# Fitting a nanobody to a charged helical surface

A surface that mixes charges with hydrophobic patches poses an awkward chemical problem. Covering the patches releases water, which is favorable, but covering a charge is costly unless something takes over the water's hydrogen bonds. The target here, a DUF7768 domain-containing protein from Eubacteriales, has just such a site: helices bearing arginines, glutamates and a glutamine among isoleucines and alanines.

The binder is a 112-residue nanobody, numbered sequentially and not by an antibody scheme. Every structure and outcome below comes from computation, with no affinity measured.

Target sequence: MRCVYVCSPLRGDLIGNMEKAREYCRDIVKKYPGTIPFAPHIYCTQFLNDDIPEEREMGIHIGNKILQSWCDELWVFGVRSIQDASAGMREEIAIARENSIPVKMGEDMLKR

Starting nanobody: EVQLVESGGGLVQAGGSLRLSCVASGIDISDDYMAWYRQPPGNERDWVATIGGGTTRYADSVKGRFTVSRDNAKNTLYLQMNSLEPEDTATYYCWDLDDDIWGQGTLVTVSS

Computed backbone of the complex, before any changes:
């Protein structure tokens, strides 16, 4: 089984970006049935409030731990390139590369 | 026209220090995630240090001995290496994550 960390925007449109993250996860499992998507934006927000700075930091820590410990790949969604990614997304991408976790453009993976 | 050029490598005795530089041209690295990697002879390229998002991170093997920093006025990334050990012998590369550009590398040899 392959575990994929879903790296996508959150701030600026919290509800819309959470819904997009759900759609990315749905598309992943439908196209790649042996793949487990993990999206921090739809997991951590179930019990942490992203508008509270301490709870946002807790959520970031949880996501980073799961990325480093459990994920096989990181897939980037919702941006045209890494240069356009948000500060939070670039942090996740940097952590993935530090841990030799492949980084891929998620929309490209879904078009295959 | 866009390039990263490392310098400052050389031969040094164990316990010694070196400072590596990575000068960027054609791009502005002030807000970029930047990293140092190293490739020991006959081995794969390993992560060393990252600077970005207002923080720095280090591989466990270099914590307390190496310091990554940058000088935005000079568009230059630095790696200060102290208490060098023979296992630090490698070609050191700088990498701009945001633009996905690697330097050509500078060789560091640490003799016992």
């Amino acid at each position: 089984m392959r575990c994929v960390y879903v790296c996508s925007p959150l701030r600026g449109d919290l509800i819309g970006n959470m819904e997009k993250a759900r759609e990315y996860c749905r598309d992943i499992v439908k196209k790649y049935p042996g793949t487990i998507p993990f999206a921090p934006h739809i997991y951590c927000t179930q019990f942490l409030n992203d508008d509270i700075p301490e709870e946002r930091e807790m959520g970031i820590h949880i996501g980073n731990k799961i990325l480093q410990s459990w994920c096989d790949e990181l897939w980037v969604f919702g941006v045209r390139s890494i240069q356009d990614a948000s500060a939070g997304m670039r942090e996740e991408i940097a952590i993935a590369r530090e841990n030799s976790i492949p980084v891929k453009m998620g929309e490209d993976m879904l078009k295959r | 026209e866009v390039q990263l050029v490392e310098s400052g490598g050389g031969l040094v005795q164990a316990g010694g220090s070196l400072r590596l530089s990575c000068v960027a041209s054609g791009i502005d690295i002030s807000d970029d995630y930047m990293a140092w990697y190293r490739q020991p002879p006959g081995n794969e390229r390993d992560w060393v240090a990252t600077i970005g998002g207002g923080t720095t991170r280090y591989a466990d093997s270099v914590k307390g001995r190496f310091t990554v920093s940058r000088d935005n006025a000079k568009n230059t990334l630095y790696l200060q290496m102290n208490s060098l050990e023979p296992e630090d012998t490698a070609t050191y590369y700088c990498w701009d994550l945001d633009d996905d550009i690697w330097g050509q590398g500078t060789l560091v040899t640490v003799s016992s």

Each trial makes substitutions in the nanobody and compares the variant with the baseline, the best design so far.

## Trial 1: p.Thr55Ser and p.Asp99Tyr

Binder Thr55, in CDR2, makes no steady target contact, while Asp99, in CDR3, hydrogen-bonds to target Gln83. True or false: this variant is predicted to bind less tightly than the baseline.

Result: False; it is predicted to bind more tightly and becomes the baseline. Ser55 also stays clear of the target, and Tyr99 rests against Gln83. The ring plausibly covers more surface, though neither substitution is tested alone.

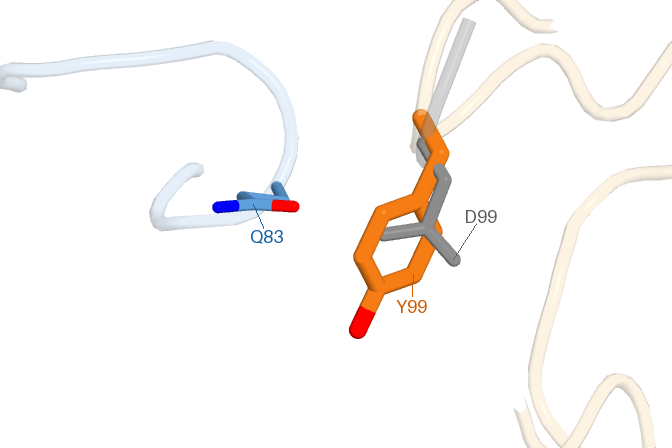
The p.Asp99Tyr substitution beside target Gln83, with the old side chain gray, the new one orange and target residues blue. Here and below, any dashes link polar atoms that lie close in one sampled model; a bond that most other predictions lack is treated as absent in the text.

## Trial 2: p.Tyr33Asn

Binder Tyr33, in CDR1, lies against target Arg90, Glu91 and Ala94 and hydrogen-bonds to Glu91. True or false: p.Tyr33Asn would favor binding in the model.

Result: False; it is predicted to disfavor binding strongly, and the baseline stays. No reliable binding arrangement emerges. Asparagine can form hydrogen bonds, but probably lacks the reach and broad face of tyrosine.

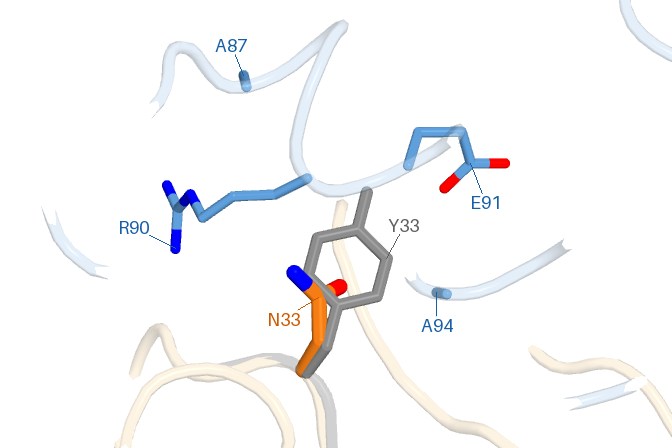
The p.Tyr33Asn variant overlaid on the earlier pose, with target Arg90, Glu91 and Ala94.

## Trial 3: p.Tyr33Ala and p.Leu97Met

Besides Tyr33, this changes binder Leu97 in CDR3, which touches target Ala94 and Arg97. Does the pair bring about stronger predicted binding?

Result: No, predicted binding weakens greatly, so neither is kept. The nanobody's placement is uncertain. Losing the ring could be enough to explain this, leaving methionine's effect unknown.

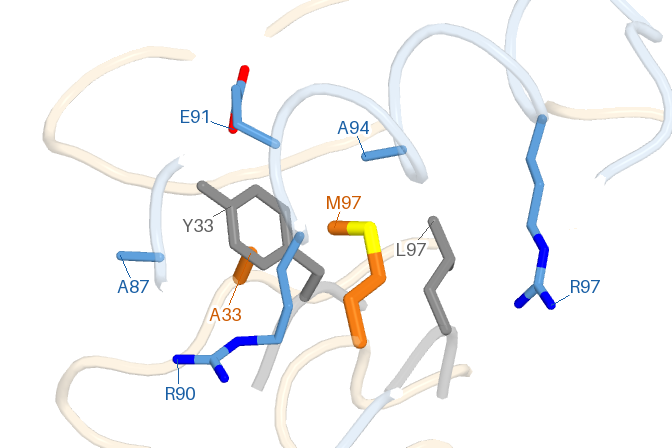
The p.Leu97Met and p.Tyr33Ala substitutions near target Arg90, Glu91, Ala94 and Arg97.

## Trial 4: p.Leu97Phe, p.Asp98Phe and p.Tyr99Ser

In CDR3, binder Leu97 meets target Ala94 and Arg97, Asp98 forms a salt bridge with target Arg90, and Tyr99 meets target Gln83. Would these substitutions tighten or loosen the modelled grip?

Result: Loosen it, the prediction says, and the baseline holds. There is no trustworthy pose to inspect. Two adjacent phenylalanines may crowd the loop, but the lost charge or tyrosine could also matter.

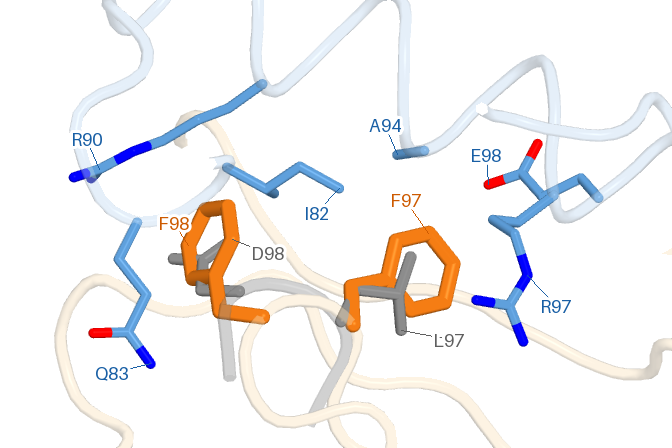
The p.Leu97Phe and p.Asp98Phe substitutions near target Gln83, Arg90, Ala94 and Arg97.

## Trial 5: p.Asp31Tyr and p.Arg57Lys

Binder Asp31, in CDR1, makes a backbone hydrogen bond with target Arg90. Binder Arg57, in CDR2, forms salt bridges with target Glu91 and Glu98. What's the predicted binding verdict?

Result: Unfavorable: much weaker predicted binding, and both are dropped. The variant cannot be placed with confidence. Lysine keeps the charge but may not span two carboxylates as arginine's forked tip can; Tyr31 may share the blame.

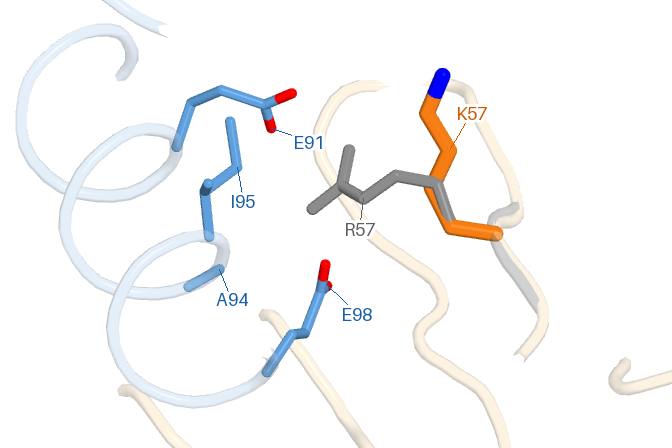
The p.Arg57Lys substitution overlaid on the earlier pose, with target Glu91 and Glu98.

## Trial 6: p.Tyr99His

Binder Tyr99 leans on target Gln83. True or false: the histidine variant is predicted to bind less tightly than the baseline.

Result: False; predicted binding is roughly equal, and Tyr99 stays. His99 makes the same contact, suggesting that a smaller flat ring suffices and the hydroxyl adds little.

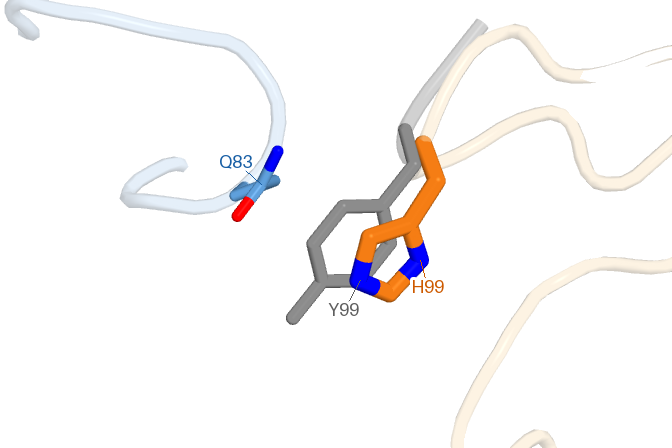
The p.Tyr99His substitution beside target Gln83.

## Trial 7: p.Arg57Tyr

Binder Arg57 pairs with target Glu91 and Glu98. True or false: a tyrosine here would favor binding in the model.

Result: False; it is expected to disfavor binding heavily, so Arg57 remains. The complex has no dependable geometry. A neutral ring probably leaves both glutamates without a countercharge.

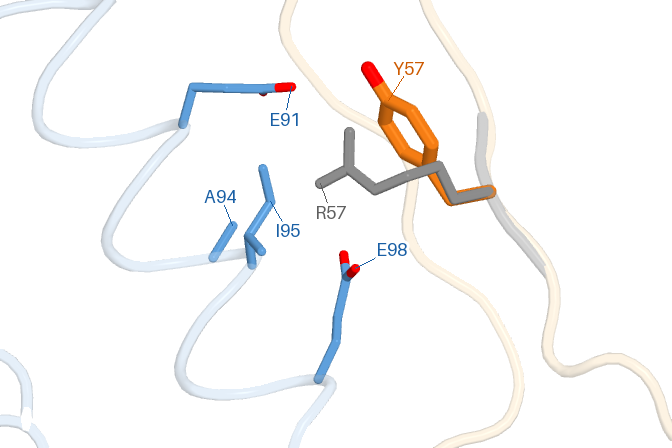
The p.Arg57Tyr variant overlaid on the earlier pose, with target Glu91 and Glu98.

## Trial 8: p.Tyr33Trp, p.Thr50Ser and p.Arg57His

All three binder residues engage target glutamates: Tyr33 hydrogen-bonds to Glu91, Thr50 in CDR2 hydrogen-bonds to Glu98, and Arg57 bridges both. Does this set bring about stronger predicted binding?

Result: No, predicted binding falls sharply, and the baseline is unchanged. No convincing pose appears. Each swap keeps some family resemblance, but histidine is shorter than arginine and mostly neutral, and together they may dismantle the polar network.

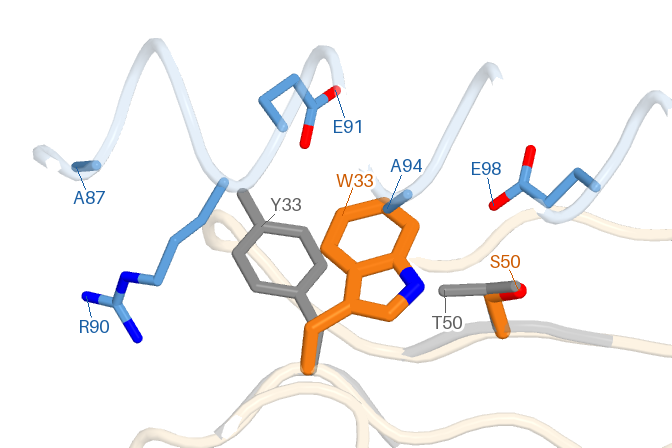
The p.Tyr33Trp and p.Thr50Ser substitutions overlaid on the earlier pose, with target Arg90, Glu91, Ala94 and Glu98.

## Trial 9: p.Asp31Asn, p.Tyr33Ser and p.Leu97Val

Binder Asp31 has its backbone bond with target Arg90, while Tyr33 and Leu97 both touch target Ala94. Would these substitutions tighten or loosen the modelled grip?

Result: Loosen it greatly, by prediction, and none is retained. The docking is unresolved. Shrinking two side chains around a small alanine probably leaves a gap, though their separate effects are unknown.

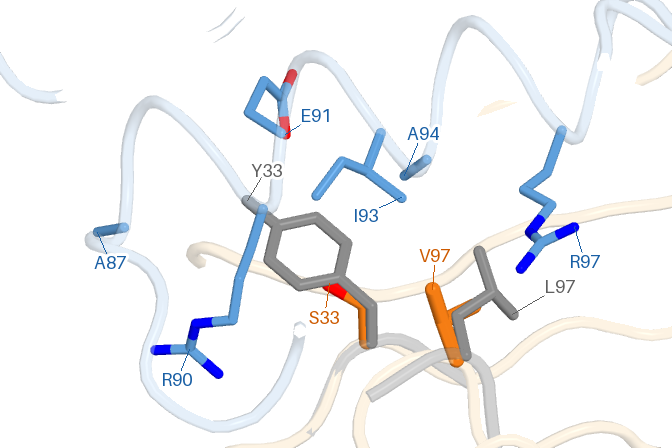
The p.Tyr33Ser and p.Leu97Val substitutions overlaid on the earlier pose, with target Arg90, Glu91, Ala94 and Arg97.

## Trial 10: p.Arg57Gln

Glutamine, polar but neutral, replaces the binder arginine that bridges target Glu91 and Glu98. What's the predicted binding verdict?

Result: Unfavorable: far weaker predicted binding, so the baseline stands. The model settles on no clear arrangement. As with tyrosine, the ability to donate hydrogen bonds seems no substitute for arginine's charge and shape.

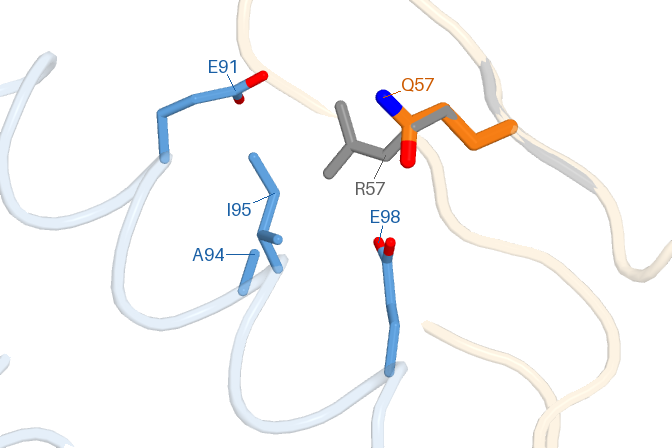
The p.Arg57Gln variant overlaid on the earlier pose, with target Glu91 and Glu98.

## Trial 11: p.Asp31Asn, p.Tyr33Leu and p.Tyr99Asp

Binder Asp31 contacts target Arg90, Tyr33 covers target Arg90, Glu91 and Ala94, and Tyr99 meets target Gln83. True or false: this variant is predicted to bind less tightly than the baseline.

Result: True, it is predicted to bind far less tightly and is set aside. Its position on the target is doubtful. The starting design accommodates Asp99, so suspicion falls more on Leu33, which has neither ring nor hydroxyl.

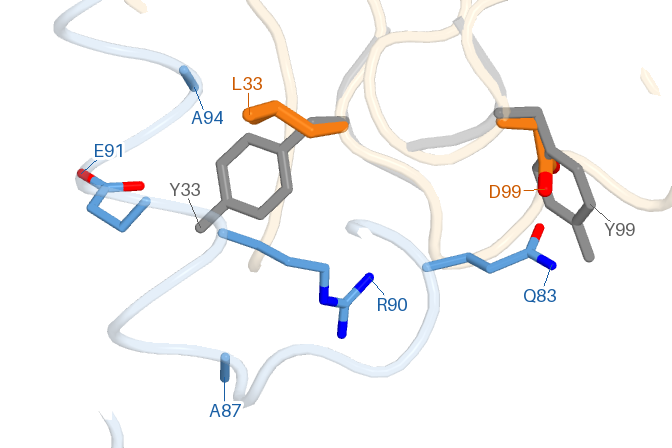
The p.Tyr33Leu and p.Tyr99Asp substitutions overlaid on the earlier pose, with target Gln83, Arg90, Glu91 and Ala94.

## Trial 12: p.Tyr33Trp

A larger ring replaces binder Tyr33, which covers target Arg90, Glu91 and Ala94 and hydrogen-bonds to Glu91. True or false: this would favor binding in the model.

Result: False; it is predicted to disfavor binding, and Tyr33 stays. Trp33 covers the same residues without the hydrogen bond. Binder Leu97 moves from target Arg97 to Ile82 and Ile93, and binder Asp31 loses its bond with target Arg90. The milder penalty than with asparagine suggests that the ring does much of the work and the hydroxyl completes the fit.

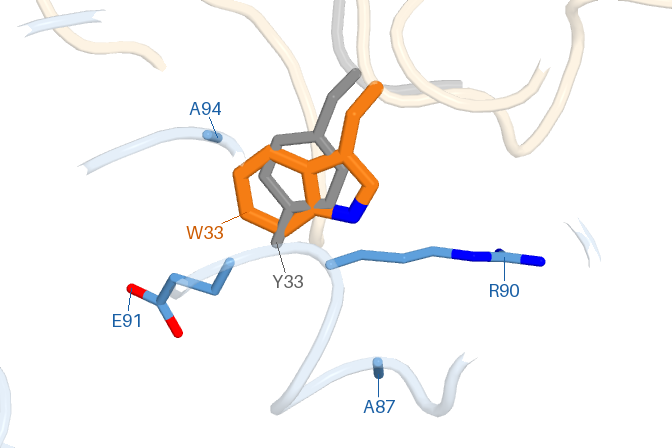
The p.Tyr33Trp substitution near target Arg90, Glu91 and Ala94.

## Trial 13: p.Leu97Val and p.Asp98Thr

Binder Leu97 sits against target Ala94 and Arg97, and binder Asp98 pairs with target Arg90. Do these substitutions bring about stronger predicted binding?

Result: No, predicted binding is much weaker, and the baseline carries on. No credible pose is found. Valine's shorter reach or the missing salt bridge could be responsible; this trial alone cannot separate them.

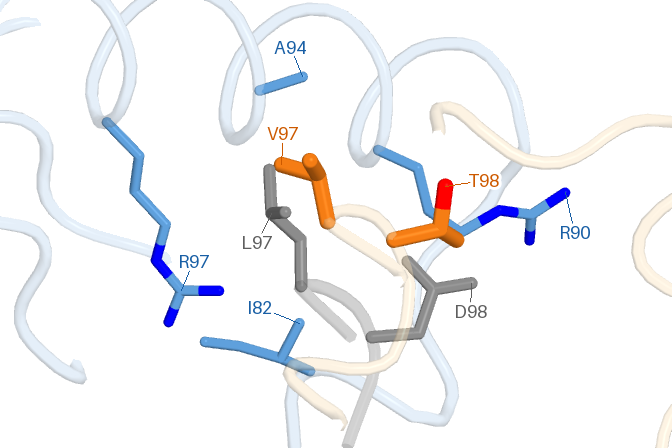
The p.Leu97Val and p.Asp98Thr substitutions near target Ile82, Arg90, Ala94 and Arg97.

## Trial 14: p.Asp31Arg, p.Arg57Gln and p.Leu97Lys

Binder Asp31 contacts target Arg90, Arg57 bridges the two target glutamates, and Leu97 touches target Ala94 and Arg97. Would this set tighten or loosen the modelled grip?

Result: Loosen it severely, according to the model, and all are discarded. The bound arrangement is ill defined. Gln57 alone already carries a large penalty, so any repulsion between the new positive charges and the target's arginines remains conjecture.

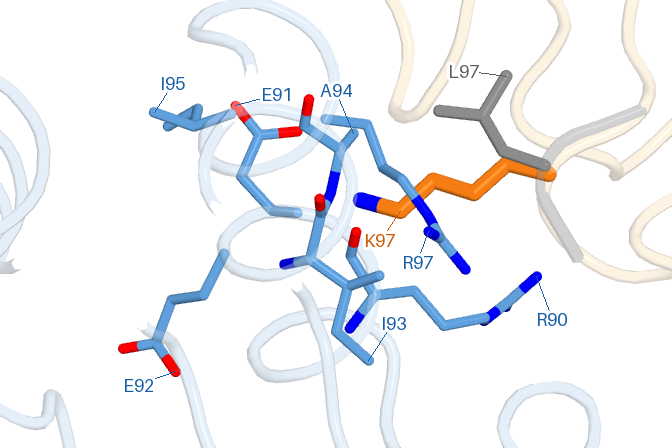
The p.Leu97Lys substitution overlaid on the earlier pose, with target Arg90, Ile93, Ala94 and Arg97.

## Trial 15: p.Asp98Thr

Binder Asp98, the salt-bridge partner of target Arg90, becomes threonine. What's the predicted binding verdict?

Result: Favorable: stronger predicted binding, making this the baseline. Thr98 nestles against target Gln83. Binder Leu97 exchanges target Arg97 for Ile93, and Asp31 loses its backbone bond with target Arg90. Better packing may outweigh the lost salt bridge. Since trial 13 differs from this variant only by Val97, its large penalty now points to valine.

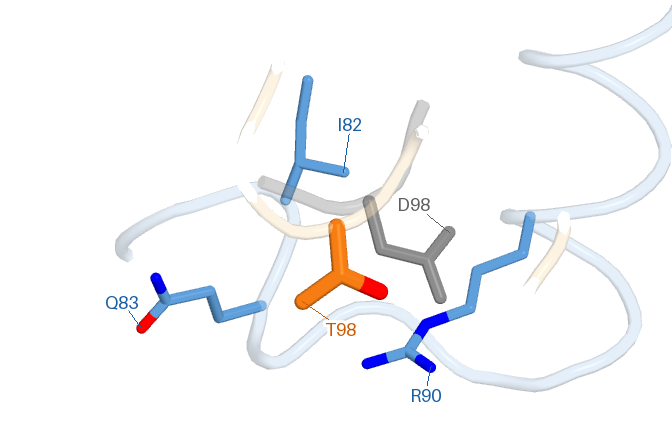
The p.Asp98Thr substitution near target Ile82, Gln83 and Arg90.

## Trial 16: p.Leu97Pro and p.Tyr99Leu

Binder Leu97 now contacts target Arg90, Ile93 and Ala94, and Tyr99 still meets target Gln83. True or false: this variant is predicted to bind less tightly than the baseline.

Result: True, it is predicted to bind much less tightly, and neither substitution survives. The model offers no reliable placement. Proline shortens the side chain and restricts the backbone, making it a likely cause, though Leu99 may contribute.

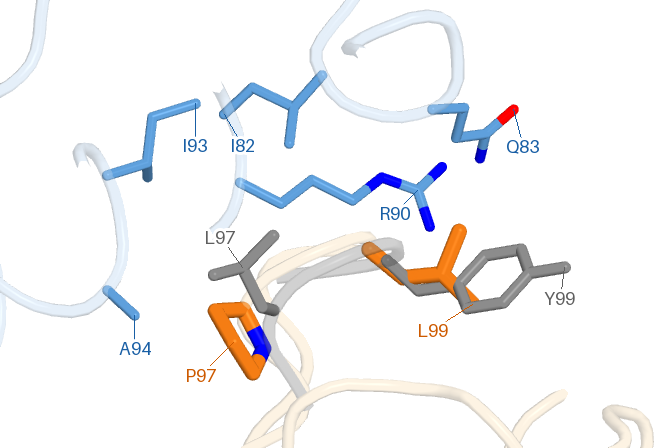
The p.Leu97Pro and p.Tyr99Leu substitutions overlaid on the earlier pose, with target Gln83, Arg90, Ile93 and Ala94.

## Trial 17: p.Trp95Tyr and p.Tyr99Leu

In CDR3, binder Trp95 lies against target Arg97, and Tyr99 against target Gln83. True or false: this pair would favor binding in the model.

Result: False; it is predicted to disfavor binding, and the baseline remains. Both replacements keep their partners. Binder Thr50 gains packing with target Glu98, and Leu97 leaves target Ile93 for packing and a backbone bond with target Arg97. However, binder Tyr33 loses its bond to target Glu91, and Asp100 its salt bridge with target Arg97. Those losses may outweigh the gains, but neither substitution can be singled out.

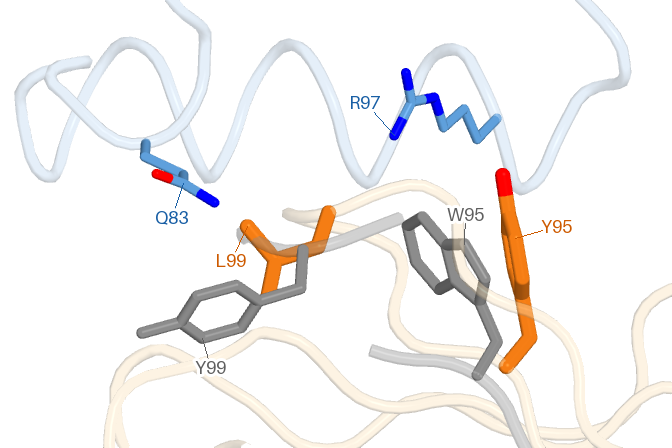
The p.Tyr99Leu and p.Trp95Tyr substitutions with target Gln83 and Arg97.

## Trial 18: p.Asp31Glu, p.Asp32Thr and p.Thr98Asp

In CDR1, binder Asp31 now has no steady target contact and Asp32 only grazes target Arg90. Binder Thr98 rests on target Gln83. Does this trio bring about stronger predicted binding?

Result: Yes, stronger binding is predicted, and the variant becomes the baseline. Glu31 brushes target Arg90, while Thr32 has no steady contact. Asp98 regains the Arg90 salt bridge, keeps the packing on Gln83 and adds a backbone hydrogen bond with it. Perhaps the CDR1 changes let aspartate sit better than before, but the credit belongs to the combination.

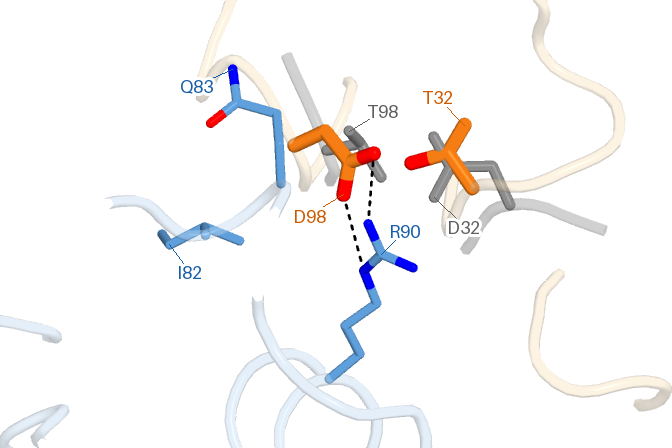
The p.Thr98Asp and p.Asp32Thr substitutions with target Ile82, Gln83 and Arg90.

## The overall best design

The trial 18 variant is the best, carrying p.Asp31Glu, p.Asp32Thr, p.Thr55Ser and p.Asp99Tyr, with position 98 back at aspartate. Its predicted binding is far better than the starting design's, although the modelled interface is only moderately confident.

Final nanobody: EVQLVESGGGLVQAGGSLRLSCVASGIDISETYMAWYRQPPGNERDWVATIGGGSTRYADSVKGRFTVSRDNAKNTLYLQMNSLEPEDTATYYCWDLDYDIWGQGTLVTVSS

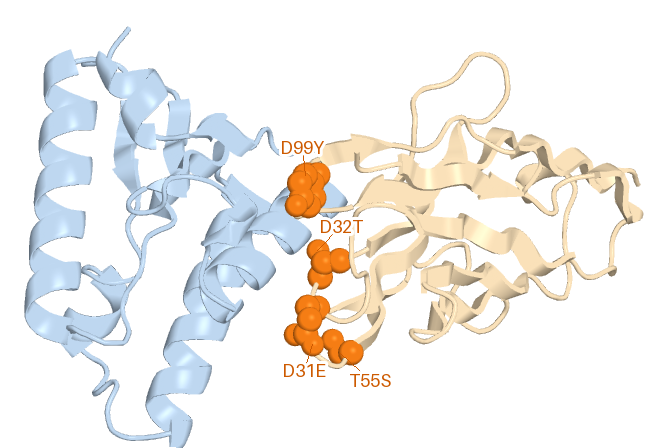
The whole final complex, with the target pale blue, the binder pale orange and side chains that differ from the start as orange spheres.

## What this target wants from a binder

The predictions favor three anchors on the nanobody. Tyr33 supplies a ring across target Arg90, Glu91 and Ala94, plus a hydroxyl for Glu91. Arg57 supplies a long, forked positive charge between target Glu91 and Glu98. Leu97 supplies hydrophobic reach, in the final model toward target Ile82, Arg90, Ile93 and Ala94.

Around them, binder Trp47 and Thr50 meet target Glu98, while Trp95, Asp100 and a hydrogen bond from Tyr37 to the backbone hold target Arg97. None of these is varied alone, so their individual worth is uncertain.

There is more freedom near target Gln83. Binder position 99 takes tyrosine or histidine about equally well. Position 98 depends on context: threonine beats aspartate alongside Asp31 and Asp32, yet the best design combines Asp98 with Glu31 and Thr32.

The predictions argue against replacing Tyr33, even with tryptophan, against neutralizing Arg57, and against shortening Leu97 to valine.